# Changing a nanobody against a bacterial NIPSNAP domain-containing protein

Target sequence: MVVERLVFQVKYGKDLVSVAKKGEKIFTKHGYRPGRVLTDLTGDMFTVVWENEWENLAEFEKMRQRMFDIPEFHSWFAEMEAVTEHGHRELWNVE

Starting nanobody, numbered sequentially along the chain: QVQLVESGGGSVQAGGSLRLSCVASGDTFLIFTLGWFRQAPGKEREGVAALNVGSGKTYYADSVKGRFTVSLDNAKNTVYLQMNSLKPEDTALYYCAAALRFFPKPLPPESYDYWGQGTQVTVSA

A model of the two together, with the target as the first chain:
Amino acid sequence: MVVERLVFQVKYGKDLVSVAKKGEKIFTKHGYRPGRVLTDLTGDMFTVVWENEWENLAEFEKMRQRMFDIPEFHSWFAEMEAVTEHGHRELWNVE
Amino acid sequence: QVQLVESGGGSVQAGGSLRLSCVASGDTFLIFTLGWFRQAPGKEREGVAALNVGSGKTYYADSVKGRFTVSLDNAKNTVYLQMNSLKPEDTALYYCAAALRFFPKPLPPESYDYWGQGTQVTVSA
């Protein structure tokens, strides 16, 4: 089991949560399980964490390759980039 | 974890064209941005062009806009730099780079985590 965390700092005055929830609908439409969206309660303001679970790294890799073939993922990535000040990905093993 | 190998450099007369290629291997699914950089003798490394993998959005230094085009073939994990209307001032060692983090301005080299060895481009007057 692999946990993916996408950690974003949101551009001032932008709504990344709504864009992330739109992405979950696109993922669900294509047969993927929805993740969960977390926001800061404490710590750095304007932080959004999007958490997803994958059975293994190979399943994550398959999703990444497939999304390049689907135009609505490209459009959605453009929306995410437009509301993000900076971001990174973390991958965690579940023990 | 990511390896980058450039090719396609060489010598050309002013006004000519070259296409650089960069093949990415390893954990390529982690890449947010692919960039092209160059360094001329005695100068600092500078961003030339970049492409965000997810959106396909491209970025160019002012000095190359309208002459250079960056593109990506996802199936081959290969990023290209098409260089047209080459000038002697384009002479440099050209590097491919990959960023595992997203930044809104992808031309600064500080944002990039993995680098290729470089391919030389020489433009004669």
């Amino acid at each position: 089991m692999v946990v993916e965390r996408l950690v974003f700092q949101v551009k001032y005055g932008k709504d990344l949560v709504s864009v992330a929830k739109k992405g979950e609908k696109i993922f669900t439409k294509h047969g993927y399980r929805p993740g969960r969206v977390l926001t800061d309660l404490t710590g750095d303001m304007f932080t959004v964490v999007w958490e997803n679970e994958w059975e293994n790294l190979a399943e994550f890799e398959k999703m990444r390759q497939r999304m390049f073939d689907i135009p609505e993922f490209h459009s959605w990535f453009a929306e995410m980039e437009a509301v993000t000040e900076h971001g990174h990905r973390e991958l965690w093993n579940v023990e | 974890q990511v390896q980058l190998v450039e090719s396609g450099g060489g010598s050309v007369q002013a006004g000519g064209s070259l296409r650089l290629s960069c093949v990415a291997s390893g954990d390529t699914f982690l890449i947010f941005t692919l960039g092209w950089f160059r360094q001329a003798p005695g100068k600092e490394r500078e961003g030339v062009a970049a492409l965000n993998v997810g959106s396909g959005k491209t970025y160019y230094a002012d000095s190359v806009k309208g002459r250079f085009t960056v593109s990506l073939d996802n199936a081959k994990n290969t990023v290209y730099l098409q260089m047209n209307s080459l000038k002697p001032e384009d002479t440099a060692l050209y590097y491919c780079a990959a960023a595992l983090r997203f930044f809104p301005k992808p031309l600064p080299p500080e944002s990039y985590d993995y680098w290729g060895q470089g391919t030389q481009v020489t433009v004669s007057a």

No binder here was made or tested; all structures and binding effects are predictions.

## F29→N

What is the net effect of F29→N on binding?

Prediction: a net loss. In CDR1, the binder's F29 rests against target L57, F60, E61 and L91. Asparagine touches R64 and keeps the backbone hydrogen bond to it, but seems too small and polar for this largely hydrophobic patch.

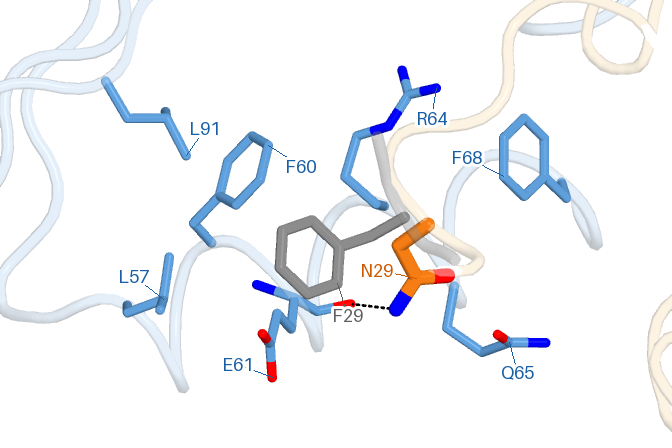
F29→N near target L57, F60, E61, R64 and L91, with the old side chain gray, the new one orange and target residues blue. Only one of the repeated predictions is pictured each time, with dashes for its possible hydrogen bonds; the text goes by what most predictions agree on, which may be fewer bonds.

## F32→Y

Does F32→Y impair binding?

Prediction: yes, severely. This CDR1 phenylalanine lies against target H88 and R89, whereas tyrosine only grazes L6 and R89. Binder F102 also loses its packing against target G87. The added hydroxyl may not fit here.

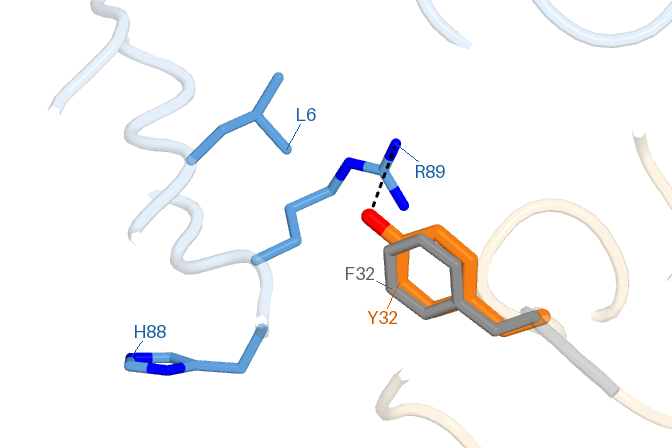
F32→Y beside target L6, H88 and R89.

## L30→A

What happens to binding with L30→A?

Prediction: it likely drops sharply. Leucine, in CDR1, only brushes target R89 and L91, and alanine still brushes R89. Yet CDR2 contacts shift: binder N52 and G54 lose hydrogen bonds to target E81 and H74, while binder K57 gains a salt bridge to E81. Leucine may support the loops' arrangement.

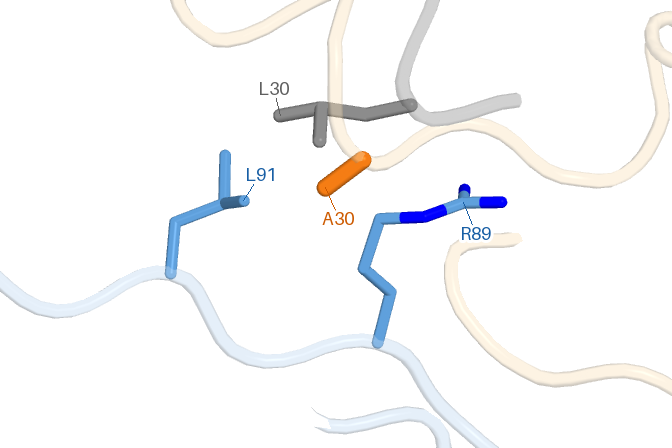
L30→A near target R89 and L91.

## F103→L

Is F103→L worse at binding than the running best?

Prediction: yes, it is worse. The CDR3 phenylalanine leans on target H86, while leucine finds no lasting contact. A broad, flat ring probably meets the histidine better than a branched chain does.

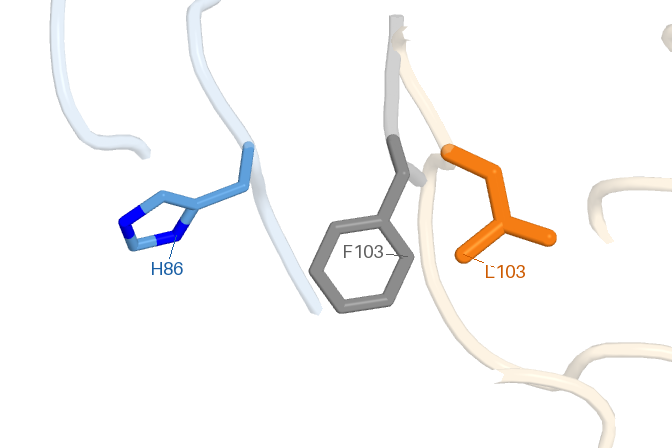
F103→L beside target H86.

## G56→L

What does G56→L do to the interaction?

Prediction: it tightens it. Glycine, in CDR2, has no stable contact with the target. Leucine reaches target F68 and H74, plausibly covering exposed ring surfaces, and binder S55 gains a backbone hydrogen bond to target E81. This candidate becomes the running best.

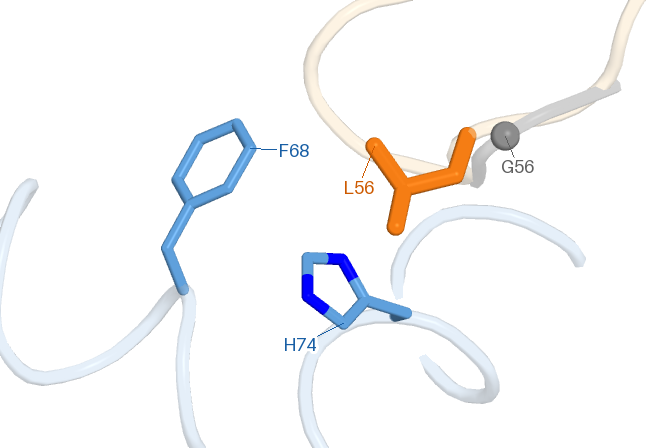
G56→L beside target F68 and H74.

## S55→T

What is the net effect of S55→T?

Prediction: a large loss in binding. This CDR2 serine sits against target F77 and A78 and hydrogen-bonds to E81 through both side chain and backbone. Threonine keeps only the F77 contact, and binder N52 and G54 lose their hydrogen bonds to the target. The extra methyl probably crowds the loop against the helix.

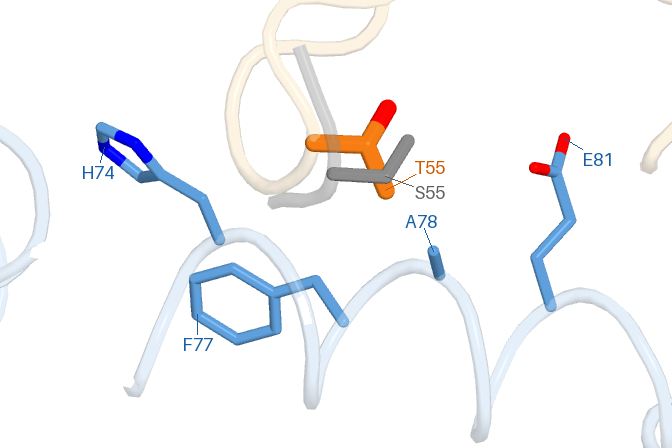
S55→T among target H74, F77, A78 and E81.

## F102→L and P104→S

Do F102→L and P104→S together impair binding?

Prediction: no, they improve it. In CDR3, leucine gives up phenylalanine's contacts with target E81 and H86, but keeps T84, G87 and the backbone hydrogen bond to G87. Serine, like proline, touches target E85, and adds backbone and side-chain hydrogen bonds to it.

Proline lacks a backbone NH, so serine may pair better with this target strand, though neither change is tested alone. Elsewhere, binder Y59 gains a hydrogen bond to target E81 while N52 loses one. Both changes join the running best.

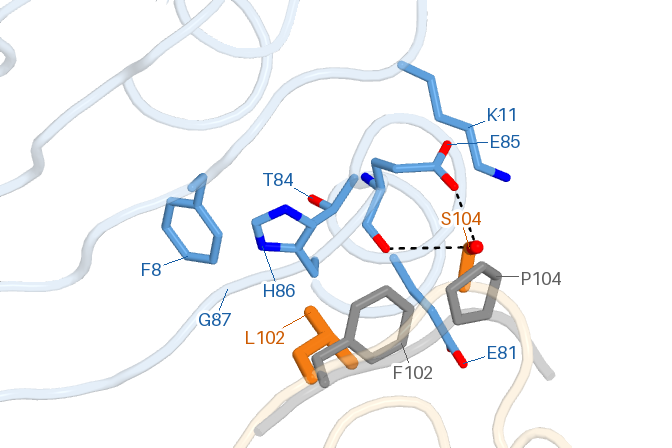
F102→L and P104→S near target E81, T84, E85, H86 and G87.

## Y59→D

What happens to binding with Y59→D?

Prediction: it likely goes down. The CDR2 tyrosine hydrogen-bonds to target E81. Aspartate makes no lasting contact, probably because it is shorter and shares the glutamate's negative charge. Binder N52 regains its bond to E81, but binder S104 loses one to target E85.

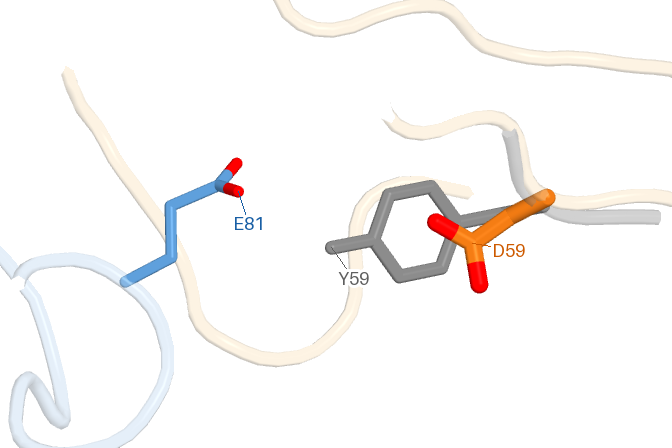
Y59→D near target E81.

## F29→L

Is F29→L a worse binder than the running best?

Prediction: yes. Leucine keeps this CDR1 position's contacts with target F60, E61 and R64 and adds a backbone hydrogen bond to R89, but misses L57. Binder S104 also loosens its hold on target E85. Hydrophobicity alone seems insufficient without the ring's reach.

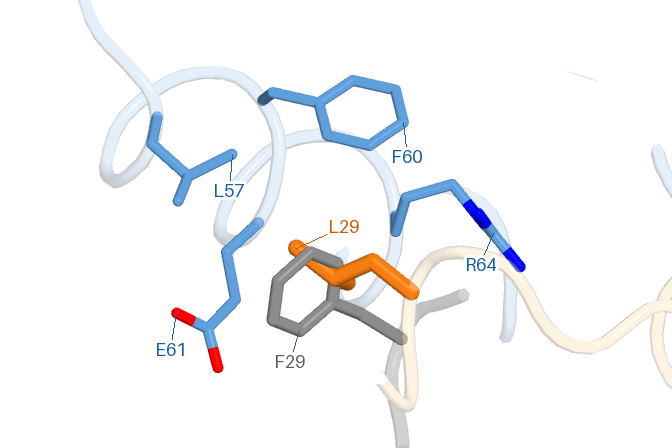
F29→L among target L57, F60, E61 and R64.

## F29→M and F32→P

What do F29→M and F32→P do to the interaction?

Prediction: they loosen it greatly. Methionine touches target F60, R64 and L91 but misses L57 and E61, and its backbone bonds to R89 instead of R64. Proline loses phenylalanine's contacts with target F77 and R89. CDR1 gives up two rings at once, so the cost cannot be assigned to either.

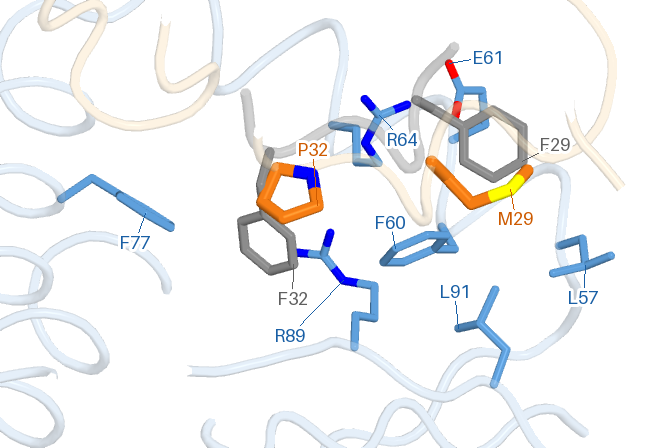
F29→M and F32→P near target L57, F60, R64, F77 and R89.

## N52→S

What is the net effect of N52→S?

Prediction: a net gain in binding. In the running best, this CDR2 asparagine presses against target F77 and E81 without a hydrogen bond. The smaller serine bonds to E81, perhaps because its hydroxyl fits more easily beside the carboxylate. Although binder Y59 and S104 each lose a hydrogen bond, to target E81 and E85 respectively, this candidate becomes the running best.

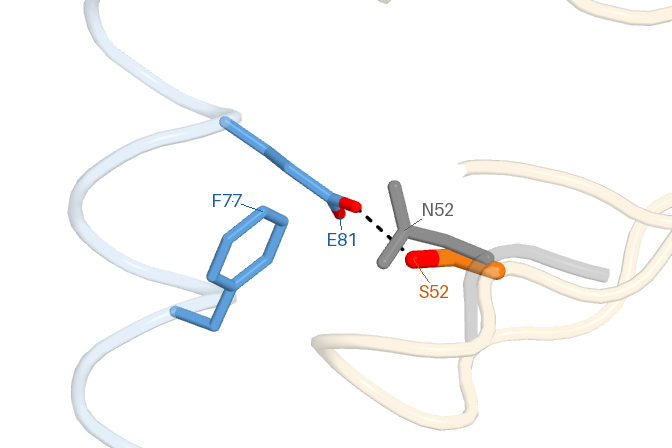
N52→S beside target F77 and E81.

## S104→H

Does S104→H impair binding?

Prediction: yes, binding is impaired. The CDR3 serine pairs backbone to backbone with target E85. Histidine reaches target K11 and bonds to the E85 backbone, but the original pairing is gone. That pairing may matter more than the added contact.

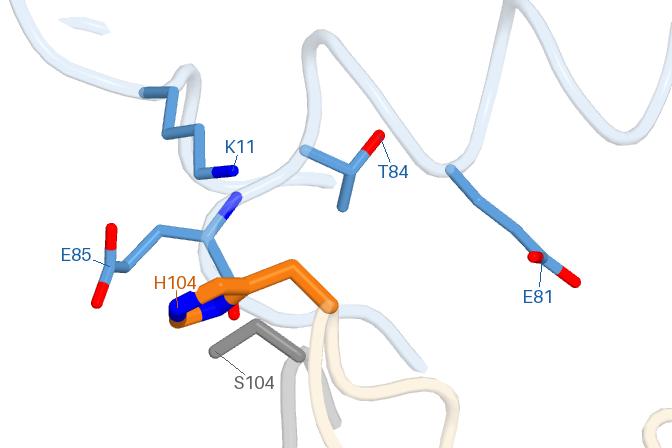
S104→H near target K11 and E85.

## S55→V and F103→V

What happens to binding with S55→V and F103→V?

Prediction: it likely falls steeply. No reliable bound arrangement emerges, so the new contacts are unknown. Valine removes the CDR2 hydroxyl that bonds to target E81 and the CDR3 ring that meets target H86. Either loss could contribute.

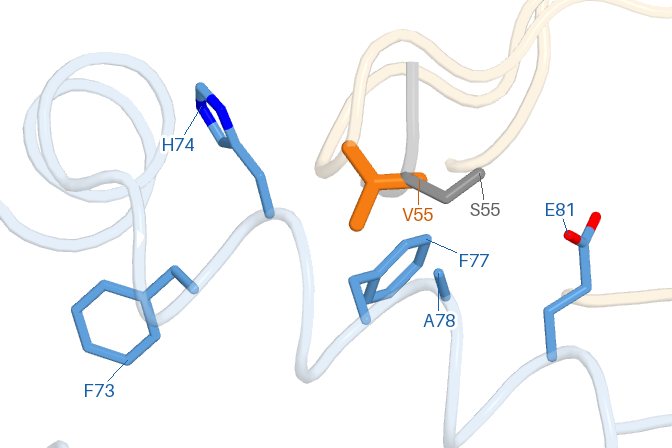
S55→V near target H74, F77, A78 and E81.

## L30→P

Is L30→P worse at binding than the running best?

Prediction: yes, it is worse. Leucine skims target F60, R89 and L91, proline skims only R89, and binder F29 loses its packing against target R64. As with alanine, the cost may come from disturbing the shape of CDR1.

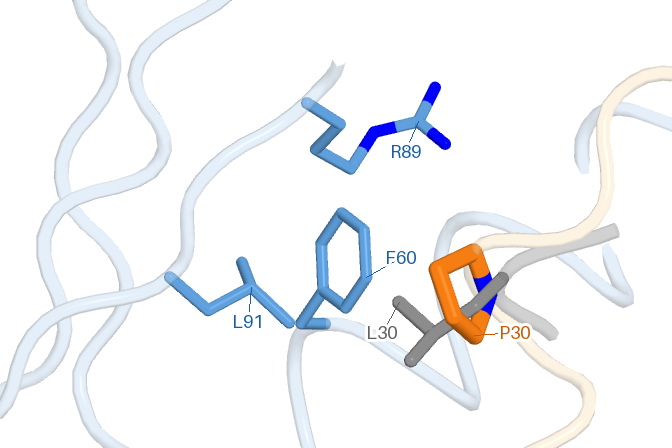
L30→P near target F60, R89 and L91.

## S55→N

What does S55→N do to the interaction?

Prediction: it loosens it greatly. Asparagine keeps serine's contacts with target F77 and A78 and a hydrogen bond to E81, but its CDR2 neighbors G54 and L56 both lose target H74. As with threonine, a larger side chain appears to displace the loop.

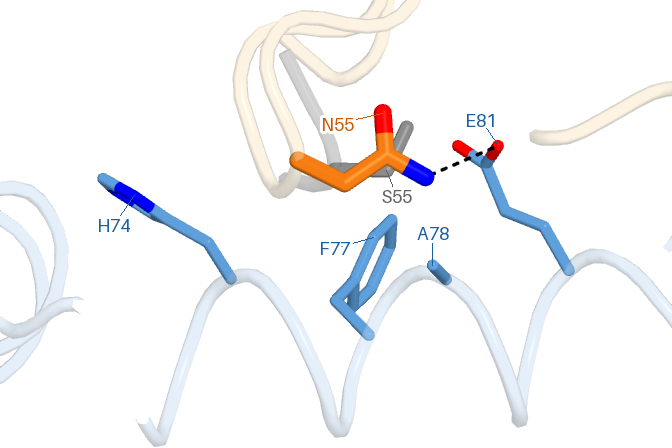
S55→N among target H74, F77, A78 and E81.

## S52→T

What is the net effect of S52→T?

Prediction: a net loss in binding. Threonine keeps the CDR2 hydrogen bond to target E81 and adds packing against it. However, binder S55 loses target F77, and binder F29 no longer rests against target R64. Like the earlier asparagine, threonine may be too bulky here.

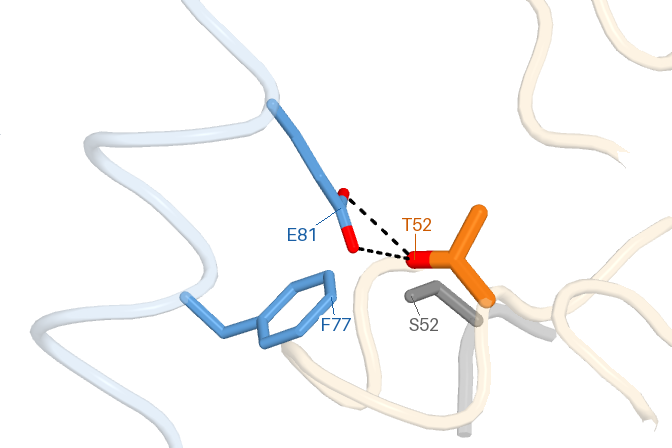
S52→T beside target F77 and E81.

## F29→R and G54→L

Do F29→R and G54→L together impair binding?

Prediction: yes, they do. In CDR1, arginine forms a salt bridge with target E61 and stays against F60, but loses packing against L57 and R64. In CDR2, leucine keeps glycine's backbone bond to target H74 and adds contact with F77. The changes are not separated, though losing L57 echoes the other replacements of F29.

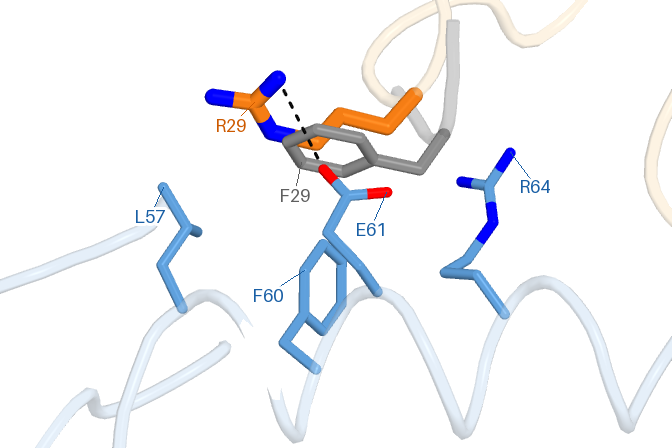
F29→R, from the candidate also carrying G54→L, near target L57, F60, E61 and R64.

## V53→M

What happens to binding with V53→M?

Prediction: it likely stays about the same. Both hydrophobic side chains lie against target F68 from CDR2, so the extra length seems to add little. Binder S55 loses contact with target F77. The running best keeps valine.

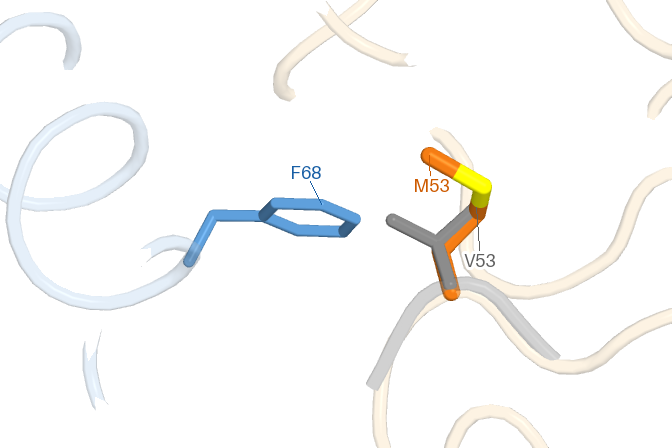
V53→M beside target F68.

## L102→R

Is L102→R a worse binder than the running best?

Prediction: yes, far worse. The CDR3 leucine nestles against target T84 and G87 and pairs with the G87 backbone. Arginine loses that bond and only grazes E85, H86 and G87, while binder F103 loses target H86. A long, charged side chain probably cannot settle where leucine and phenylalanine do.

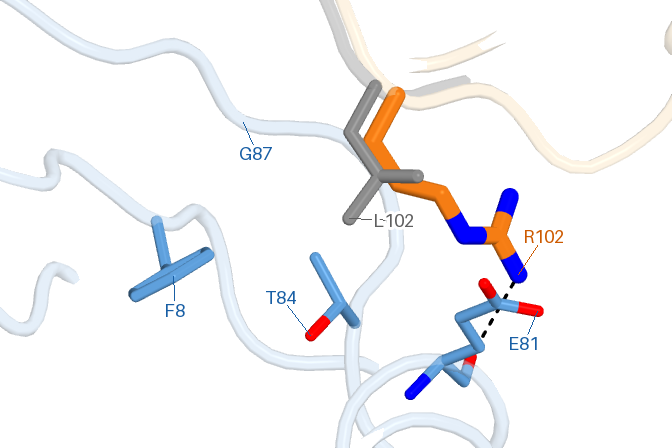
L102→R near target F8, E81, T84 and G87.

## The overall best design

The best design carries N52→S, G56→L, F102→L and P104→S. It is predicted to bind far better than the starting nanobody, with a confidently modelled interface.

Final sequence: QVQLVESGGGSVQAGGSLRLSCVASGDTFLIFTLGWFRQAPGKEREGVAALSVGSLKTYYADSVKGRFTVSLDNAKNTVYLQMNSLKPEDTALYYCAAALRLFSKPLPPESYDYWGQGTQVTVSA

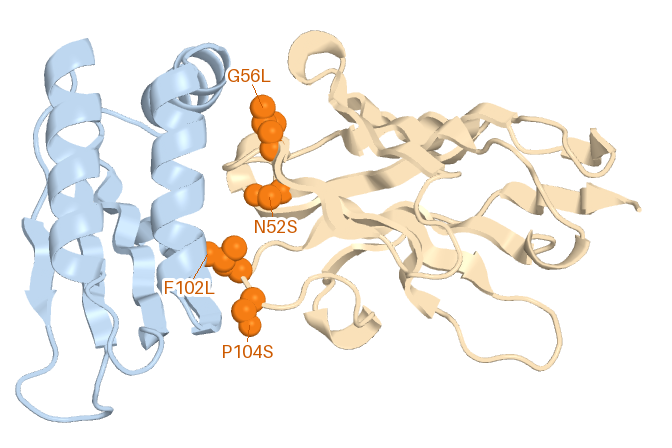
The final complex, with the target pale blue, the binder pale orange and side chains that differ from the start as orange spheres.

## What this target wants from a binder

In CDR1, the predictions favor phenylalanine at 29, against target L57, F60, E61 and R64, and at 32, against target F77 and R89. Leucine is preferred at 30 despite its faint contacts.

In CDR2, they favor small serines at 52 and 55, both hydrogen-bonding to target E81, with the backbone of 54 bonded to target H74. Hydrophobic side chains suit target F68: valine or methionine at 53, and leucine at 56, which also reaches H74. Binder framework residues L72 and N74 touch F68 too.

In CDR3, they favor backbone pairing with the target's strand, from leucine at 102 to G87 and serine at 104 to E85, with phenylalanine at 103 against H86.

The predictions argue against side chains larger than serine at 52 or 55, replacing the phenylalanines at 29, 32 or 103, alanine or proline at 30, aspartate at 59, arginine at 102 and histidine at 104.